Designing a minibinder against the Link domain of chicken hyaluronan and proteoglycan link protein 1

The target is the Link domain of hyaluronan and proteoglycan link protein 1 from Gallus gallus.

Target sequence: VVFPYSPRLGRYNLNFHEAQQACLDQDSIIASFDQLYEAWRSGLDWCNAGWLSDGSVQYPITKPREPCGGKNTVPGVRNYGFWDKERSRYDVFCFT

Starting binder sequence: QSQKLKQKYQQGIQKFMDKLQDIKAQKGNPKKKIKQLKQLIKQLKQYAKQLKYELPDDMYDFYYPVENIIENAEAALKAAKAAQ

Backbone model:
């Protein structure tokens, strides 16, 4: 099961390494793209971008809306690309 | 369109992320930190307006990291004011 995680201190506050640890602290592991994609196919919709195990940052949208993807975006797992693991801060997707 | 333009927006956003983290890491004078955060928030809001107008439809996803940096900068500003 894939679930999104944001720390209590606020959204988009984890670098990649902190994101991995955050998942471990929740008895889970950082999710892969394939795991997130299958969760999206099953209805997962989350409006915040999160780290995946390959270092990419993505978010799953089933119902496009502002602020979730912006102007008339297509449903899907939206990809922000690969970001610096030390200096970039996002949420995370965890897999259990 | 495509990989070069995506890298341009990533680099621009990364510069603001770096600047926020540098300001947040400053120790000592909270009045200086407050001033720097206010200026950064102003710059970020202008950049967000620019991106909202200029981003191609297929790259509009890059707008939202800027909004989230603004939220974190405003939270840092609130914390710095409370420590004053």
């Amino acid at each position: 099961v894939v679930f999104p995680y944001s720390p209590r201190l606020g959204r988009y506050n984890l670098n990649f390494h902190e994101a991995q640890q955050a998942c471990l602290d929740q008895d889970s592991i950082i999710a892969s793209f394939d795991q997130l994609y299958e969760a999206w196919r099953s209805g997962l919709d989350w409006c915040n971008a999160g780290w995946l195990s390959d270092g990419s940052v993505q978010y799953p949208i089933t119902k496009p809306r502002e602020p979730c993807g912006g102007k008339n975006t297509v449903p899907g797992v939206r990809n922000y690309g690969f970001w610096d693991k030390e200096r970039s801060r996002y949420d995370v997707f965890c897999f259990t | 369109q495509s990989q070069k333009l995506k890298q341009k927006y990533q680099q621009g956003i990364q510069k603001f992320m770096d600047k926020l983290q540098d300001i947040k890491a400053q120790k000592g004078n909270p009045k200086k930190k407050i001033k720097q955060l206010k200026q950064l928030i102003k710059q970020l809001k202008q950049y967000a307006k620019q991106l909202k107008y200029e981003l191609p439809d297929d790259m509009y996803d890059f707008y939202y990291p800027v909004e989230n940096i603004i939220e974190n900068a405003e939270a840092a500003l609130k914390a710095a004011k409370a420590a004053q």

All structures and effects on binding described here are computed predictions, plausible estimates that have not been measured.

Trial 1 makes the replacement Q14N in the starting binder, which serves as the parent until a better design displaces it. Q14, in helix 1, hydrogen bonds to the target's S88 and R87 backbone. It seems that Q14N, placed in the parent, is unfavorable to predicted binding. No reliable arrangement of the complex emerges. Asparagine keeps the amide but is one carbon shorter, so it may fail to reach this target loop.

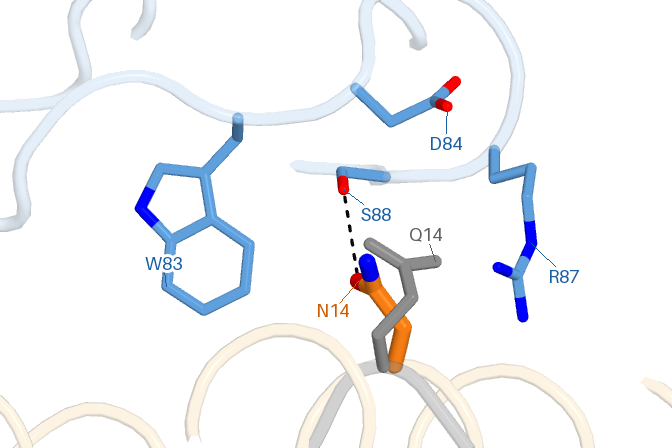
Q14N, with the old side chain in gray, the new one in orange, and target W83, D84, R87 and S88 in blue. The close-ups each come from a single predicted structure, whose polar contacts are dashed; a bond that most other predictions lack is treated as absent in the text.

Trial 2 combines Q21L, F62L and E71Q. Q21 in helix 1 hydrogen bonds to target R89, while in helix 3, F62 rests against target W83 and E71 forms a salt bridge with target R11. For this binder, the combination is predicted to hinder binding. The binder's placement becomes uncertain. Losing a polar group, an aromatic ring or a charge could each be responsible, and the trial cannot separate them.

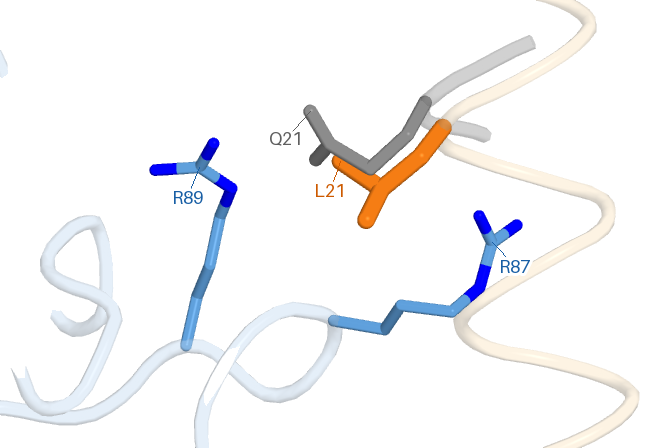
Q21L with target R87 and R89.

Trial 3 is M17E. In helix 1, M17 lies against target W83, S88 and Y90. The replacement makes predicted binding weaker. There is no dependable structure to inspect, but a charged carboxylate is probably a poor substitute for a nonpolar chain beside aromatic rings, where it would shed water with little compensation.

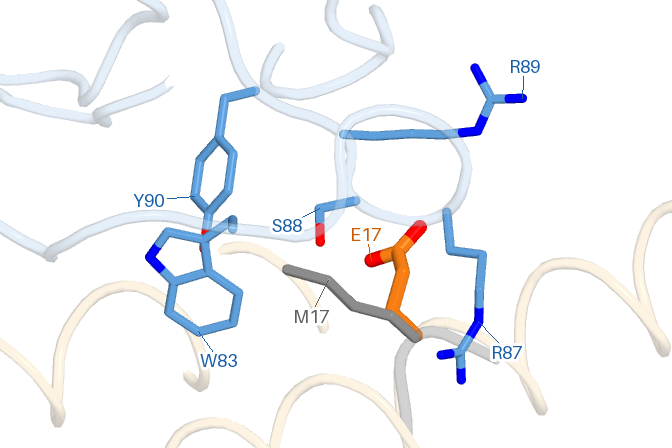
M17E with target W83, S88, Y90 and their neighbors.

Trial 4 is P65L, in helix 3, where the proline touches target Y80. Taken on its own, P65L appears to favor predicted binding greatly, and this design becomes the parent. L65 keeps the contact with target Y80 and also reaches Y12, W83 and Y90. Elsewhere, binder K6 gains a hydrogen bond to the target's N79 backbone, and binder Y64 engages target E66. Leucine likely fills an aromatic hollow that proline leaves partly empty, and removing proline may also steady the helix.

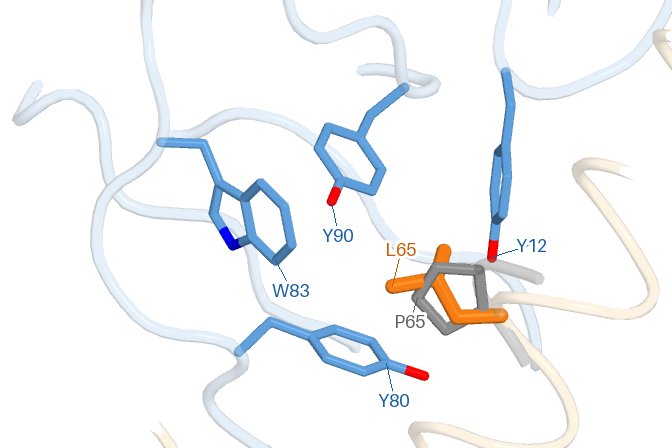
P65L with target Y12, Y80, W83 and Y90.

Trial 5 is Q10K. In helix 1, Q10 leans on target W83 and hydrogen bonds to the backbone of target Y80 and F82. This amide-to-amine replacement weakens modelled binding, so the parent stays. K10 retains the W83 and F82 contacts but loses the bond to Y80. Binder K6 also lets go of target N79, and binder L65 of target Y12. Lysine cannot accept a hydrogen bond as glutamine can, and its charge may be costly in this sheltered spot.

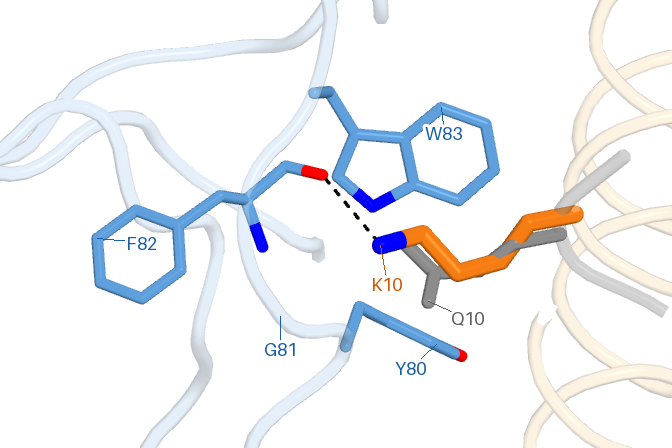
Q10K with target Y80, G81, F82 and W83.

Trial 6 combines Q10I, D58S and N68T. Q10 has the contacts just described, loop residue D58 bonds through its backbone to target R78, and N68 in helix 3 bonds to target R11 and touches Y12. It seems that this set is favorable to predicted binding, and all three replacements pass into the new parent. I10 stays against target W83 without the backbone bonds, S58 preserves the bond to target R78, and T68 lies against target R11 and Y12. Binder D57 gains a hydrogen bond to target N72. Better nonpolar packing may outweigh the lost polar contacts, though this trial credits no single replacement.

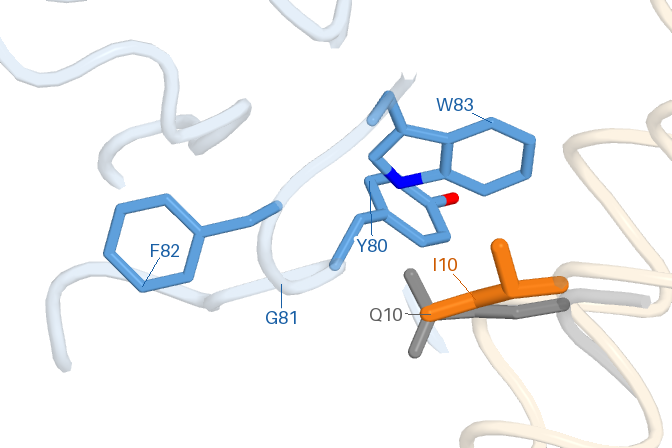
Q10I with target Y80, G81, F82 and W83.

Trial 7 is D57S, at the loop residue that touches and hydrogen bonds to target N72. For this binder, D57S is expected to hinder binding. S57 makes no lasting contact with the target, and neighboring S58 loses its bond to target R78. Binder M17 and L65 also lose some packing, although D61 gains some. Aspartate may help hold the loop in a position that suits the rest of the interface.

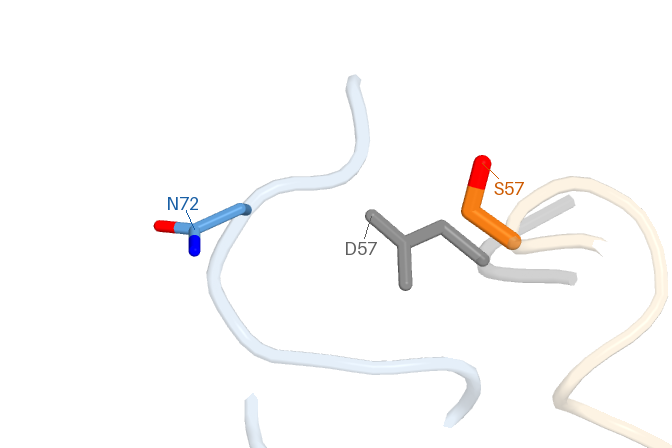
D57S with target N72.

Trial 8 combines Q21W, L65I and N72Y. Q21 bonds to target R89, L65 sits among the target's aromatic rings, and the binder's own N72, in helix 3, bonds to the backbone of target R11. Together these make predicted binding much weaker. The complex is too uncertain for its contacts to be read. The bulky new rings may crowd the interface, or isoleucine, which branches closer to the backbone than leucine, may fit the hollow poorly.

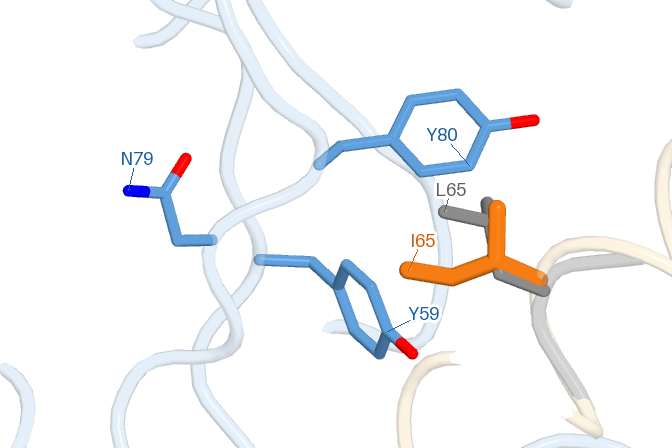
L65I, with the old binder superimposed on the new pose, and target Y59, N79 and Y80.

Trial 9 is M17V, returning to the methionine beside target W83, S88 and Y90. Taken on its own, M17V appears to disfavor predicted binding strongly. V17 only grazes target R87 and S88 and no longer meets either ring, and contacts made by binder Q21, D57 and T68 are lost too. Since both glutamate and valine fall short, the position probably needs length and nonpolar character together.

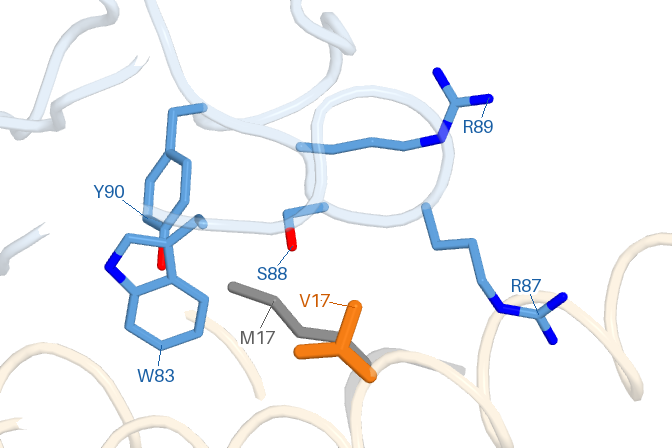
M17V with target W83, R87, S88, R89 and Y90.

Trial 10 combines Q14E, Q21Y and Y60H. Q14 engages target R87 and S88, Q21 engages target R89, and Y60 in helix 3 covers target G70. This triple replacement leaves predicted binding about as it is, and the parent is retained. E14 still bonds to target S88, now touches W83 and D84, and bonds to the D84 backbone. Y21 lies along target R89, while H60 merely brushes target G69. Gains and losses may cancel. Glutamate has the length of glutamine, which fits the idea that reach matters at position 14.

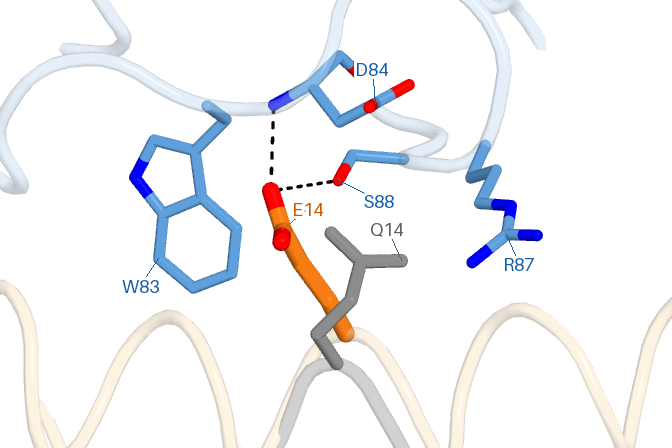
Q14E with target W83, D84, R87 and S88.

Trial 11 combines K6I, Q11N and D61H. In helix 1, K6 bonds to the target's N79 backbone and Q11 has no persistent partner. D61, in helix 3, forms a salt bridge with target R78, hydrogen bonds to target Y59, and bonds through its backbone to target Y80. It seems that this set, placed in the parent, is highly unfavorable to predicted binding. No trustworthy docking remains. Disruption of the D61 network is a plausible cause, but the other replacements may contribute.

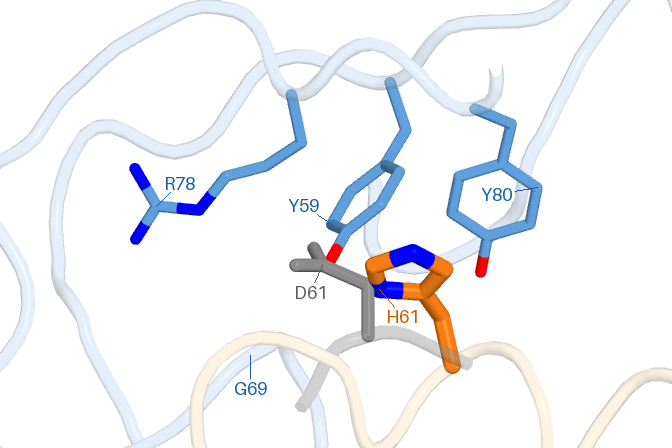
D61H with target Y59, G69, R78 and Y80.

Trial 12 is I13V, which takes one carbon from a helix 1 side chain touching target W83. For this binder, I13V is predicted to help binding, and it joins the parent. V13 still touches W83, and now binder F62 meets that ring too, while binder D61 settles against target R78. The smaller side chain may leave room for helix 3 to sit closer.

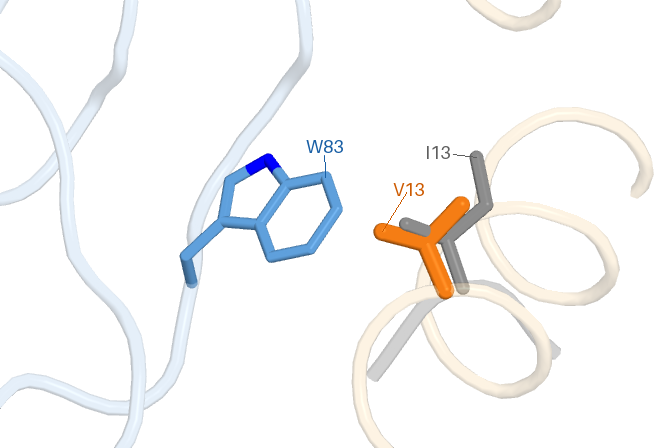
I13V with target W83.

Trial 13 combines V13I, S58Y and D61H. V13 touches target W83, the S58 backbone bonds to target R78, and D61 engages target Y59, R78 and Y80. The set makes computed binding much weaker, and the binder cannot be placed with confidence. V13I undoes the previous gain, but earlier parents dock with I13, so D61H or the large ring at 58 probably accounts for more of the loss.

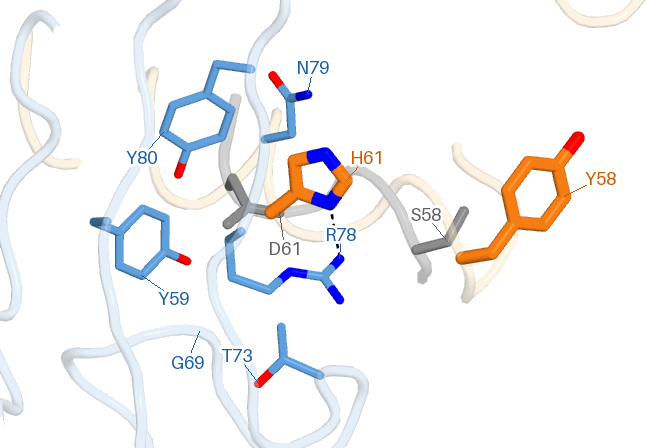
D61H and S58Y with target Y59, R78, Y80 and nearby residues.

Trial 14 is D61N, which keeps roughly the shape of the aspartate facing target Y59 and R78 while removing its charge. Taken on its own, D61N appears to disfavor predicted binding severely. Again the complex has no well-defined geometry. This time position 61 is isolated, and the likely lesson is that the carboxylate itself matters, since an amide cannot form the salt bridge with R78. The same reasoning would cover both designs containing D61H.

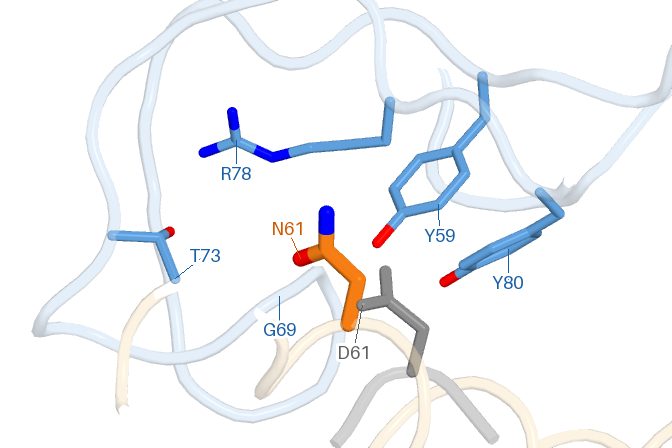
D61N with target Y59, G69, T73, R78 and Y80.

Trial 15 is A75D, at a helix 3 position with no sustained target contact. This added negative charge leaves modelled binding essentially unchanged, and it is not carried forward. D75 likewise stays clear of the target. Binder Y64 gains contacts while Q14, D61 and F62 lose some, a reminder that individual contacts can shift without changing the overall outcome.

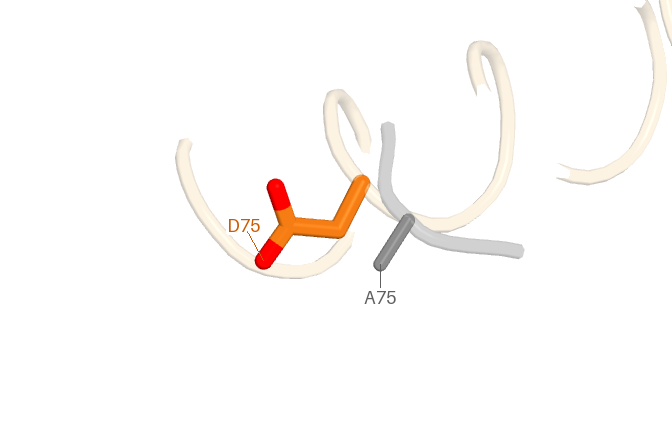
A75D, with no target residue near enough to be drawn.

Trial 16 is I10H, at the isoleucine resting on target W83. It seems that I10H, placed in the parent, is very unfavorable to predicted binding. H10 keeps the W83 contact and adds a bond to the target's F82 backbone. Despite some other gains, binder K6 loses its bond to target N79, and binder D61 and F62 lose packing against target R78 and Y80, respectively. The rigid ring may nudge the helices out of position, at a cost that the new hydrogen bond does not repay.

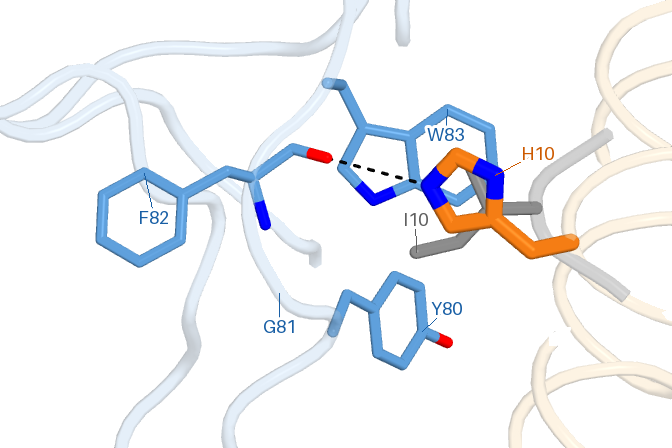
I10H with target Y80, G81, F82 and W83.

Trial 17 is T68Y. In the current parent, T68 hydrogen bonds to target R11 and lies against both R11 and Y12. For this binder, T68Y is predicted to hinder binding. Y68 keeps those contacts and binder Y64 gains some, but binder L65 loses target Y90, M17 loses target S88, and binder N72 loses its bond to target R11. The larger ring may wedge the neighboring surfaces apart.

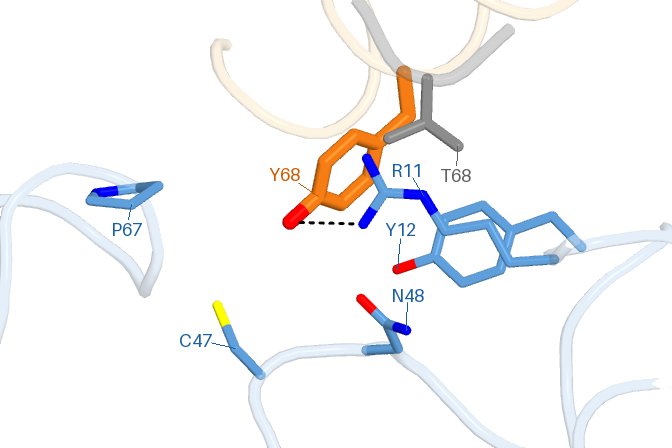
T68Y with target R11, Y12, C47, N48 and P67.

Trial 18 is I10Q, which puts the starting residue back where isoleucine touches target W83. I10Q makes predicted binding slightly weaker. Q10 keeps that contact and recovers the bonds to the backbone of target Y80 and F82, so the contacts alone do not explain the result. Perhaps those bonds do not quite repay the cost of removing water from the amide. The comparison suggests that Q10I contributes modestly to the gain in trial 6.

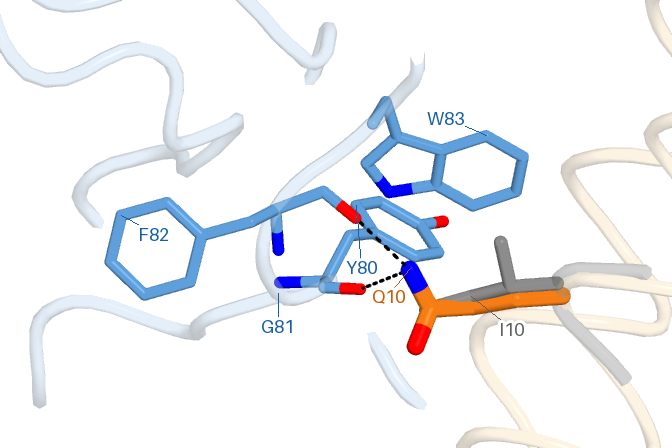
I10Q with target Y80, G81, F82 and W83.

The best design overall is the one from trial 12, carrying Q10I, I13V, D58S, P65L and N68T. It is predicted to bind far better than the starting binder, with moderate confidence in the modelled interface.

Final binder sequence: QSQKLKQKYIQGVQKFMDKLQDIKAQKGNPKKKIKQLKQLIKQLKQYAKQLKYELPDSMYDFYYLVETIIENAEAALKAAKAAQ

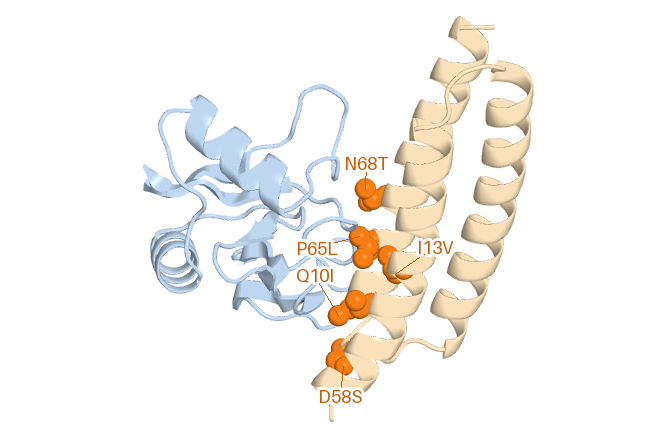
The whole final complex, with the target in pale blue, the binder in pale orange, and side chains that differ from the start as orange spheres.

The predictions favor a binder that fits nonpolar side chains closely to the target's aromatic patch of Y12, Y80, W83 and Y90. Leucine at binder position 65 gives the largest gain, and position 17 prefers long, flexible methionine. Around target W83, the favored arrangement is a small valine at 13 together with F62 and isoleucine at 10, where glutamine is nearly as good.

Beside this patch, the predictions strongly favor aspartate at binder position 61, paired with target R78 and Y59. They also favor keeping D57 in the loop, a polar side chain of glutamine's length at 14, and a compact residue such as threonine at 68. Binder D18 and E71 supply salt bridges to target R87 and R11, though neither is tested alone.

The replacements to avoid, by these predictions, are those that remove the charge at 61, shorten 14, 17 or 57, put a charge at 10 or 17, or put a ring at 10 or 68. An added hydrogen bond appears to be worth little if it disturbs the fit around the aromatic patch.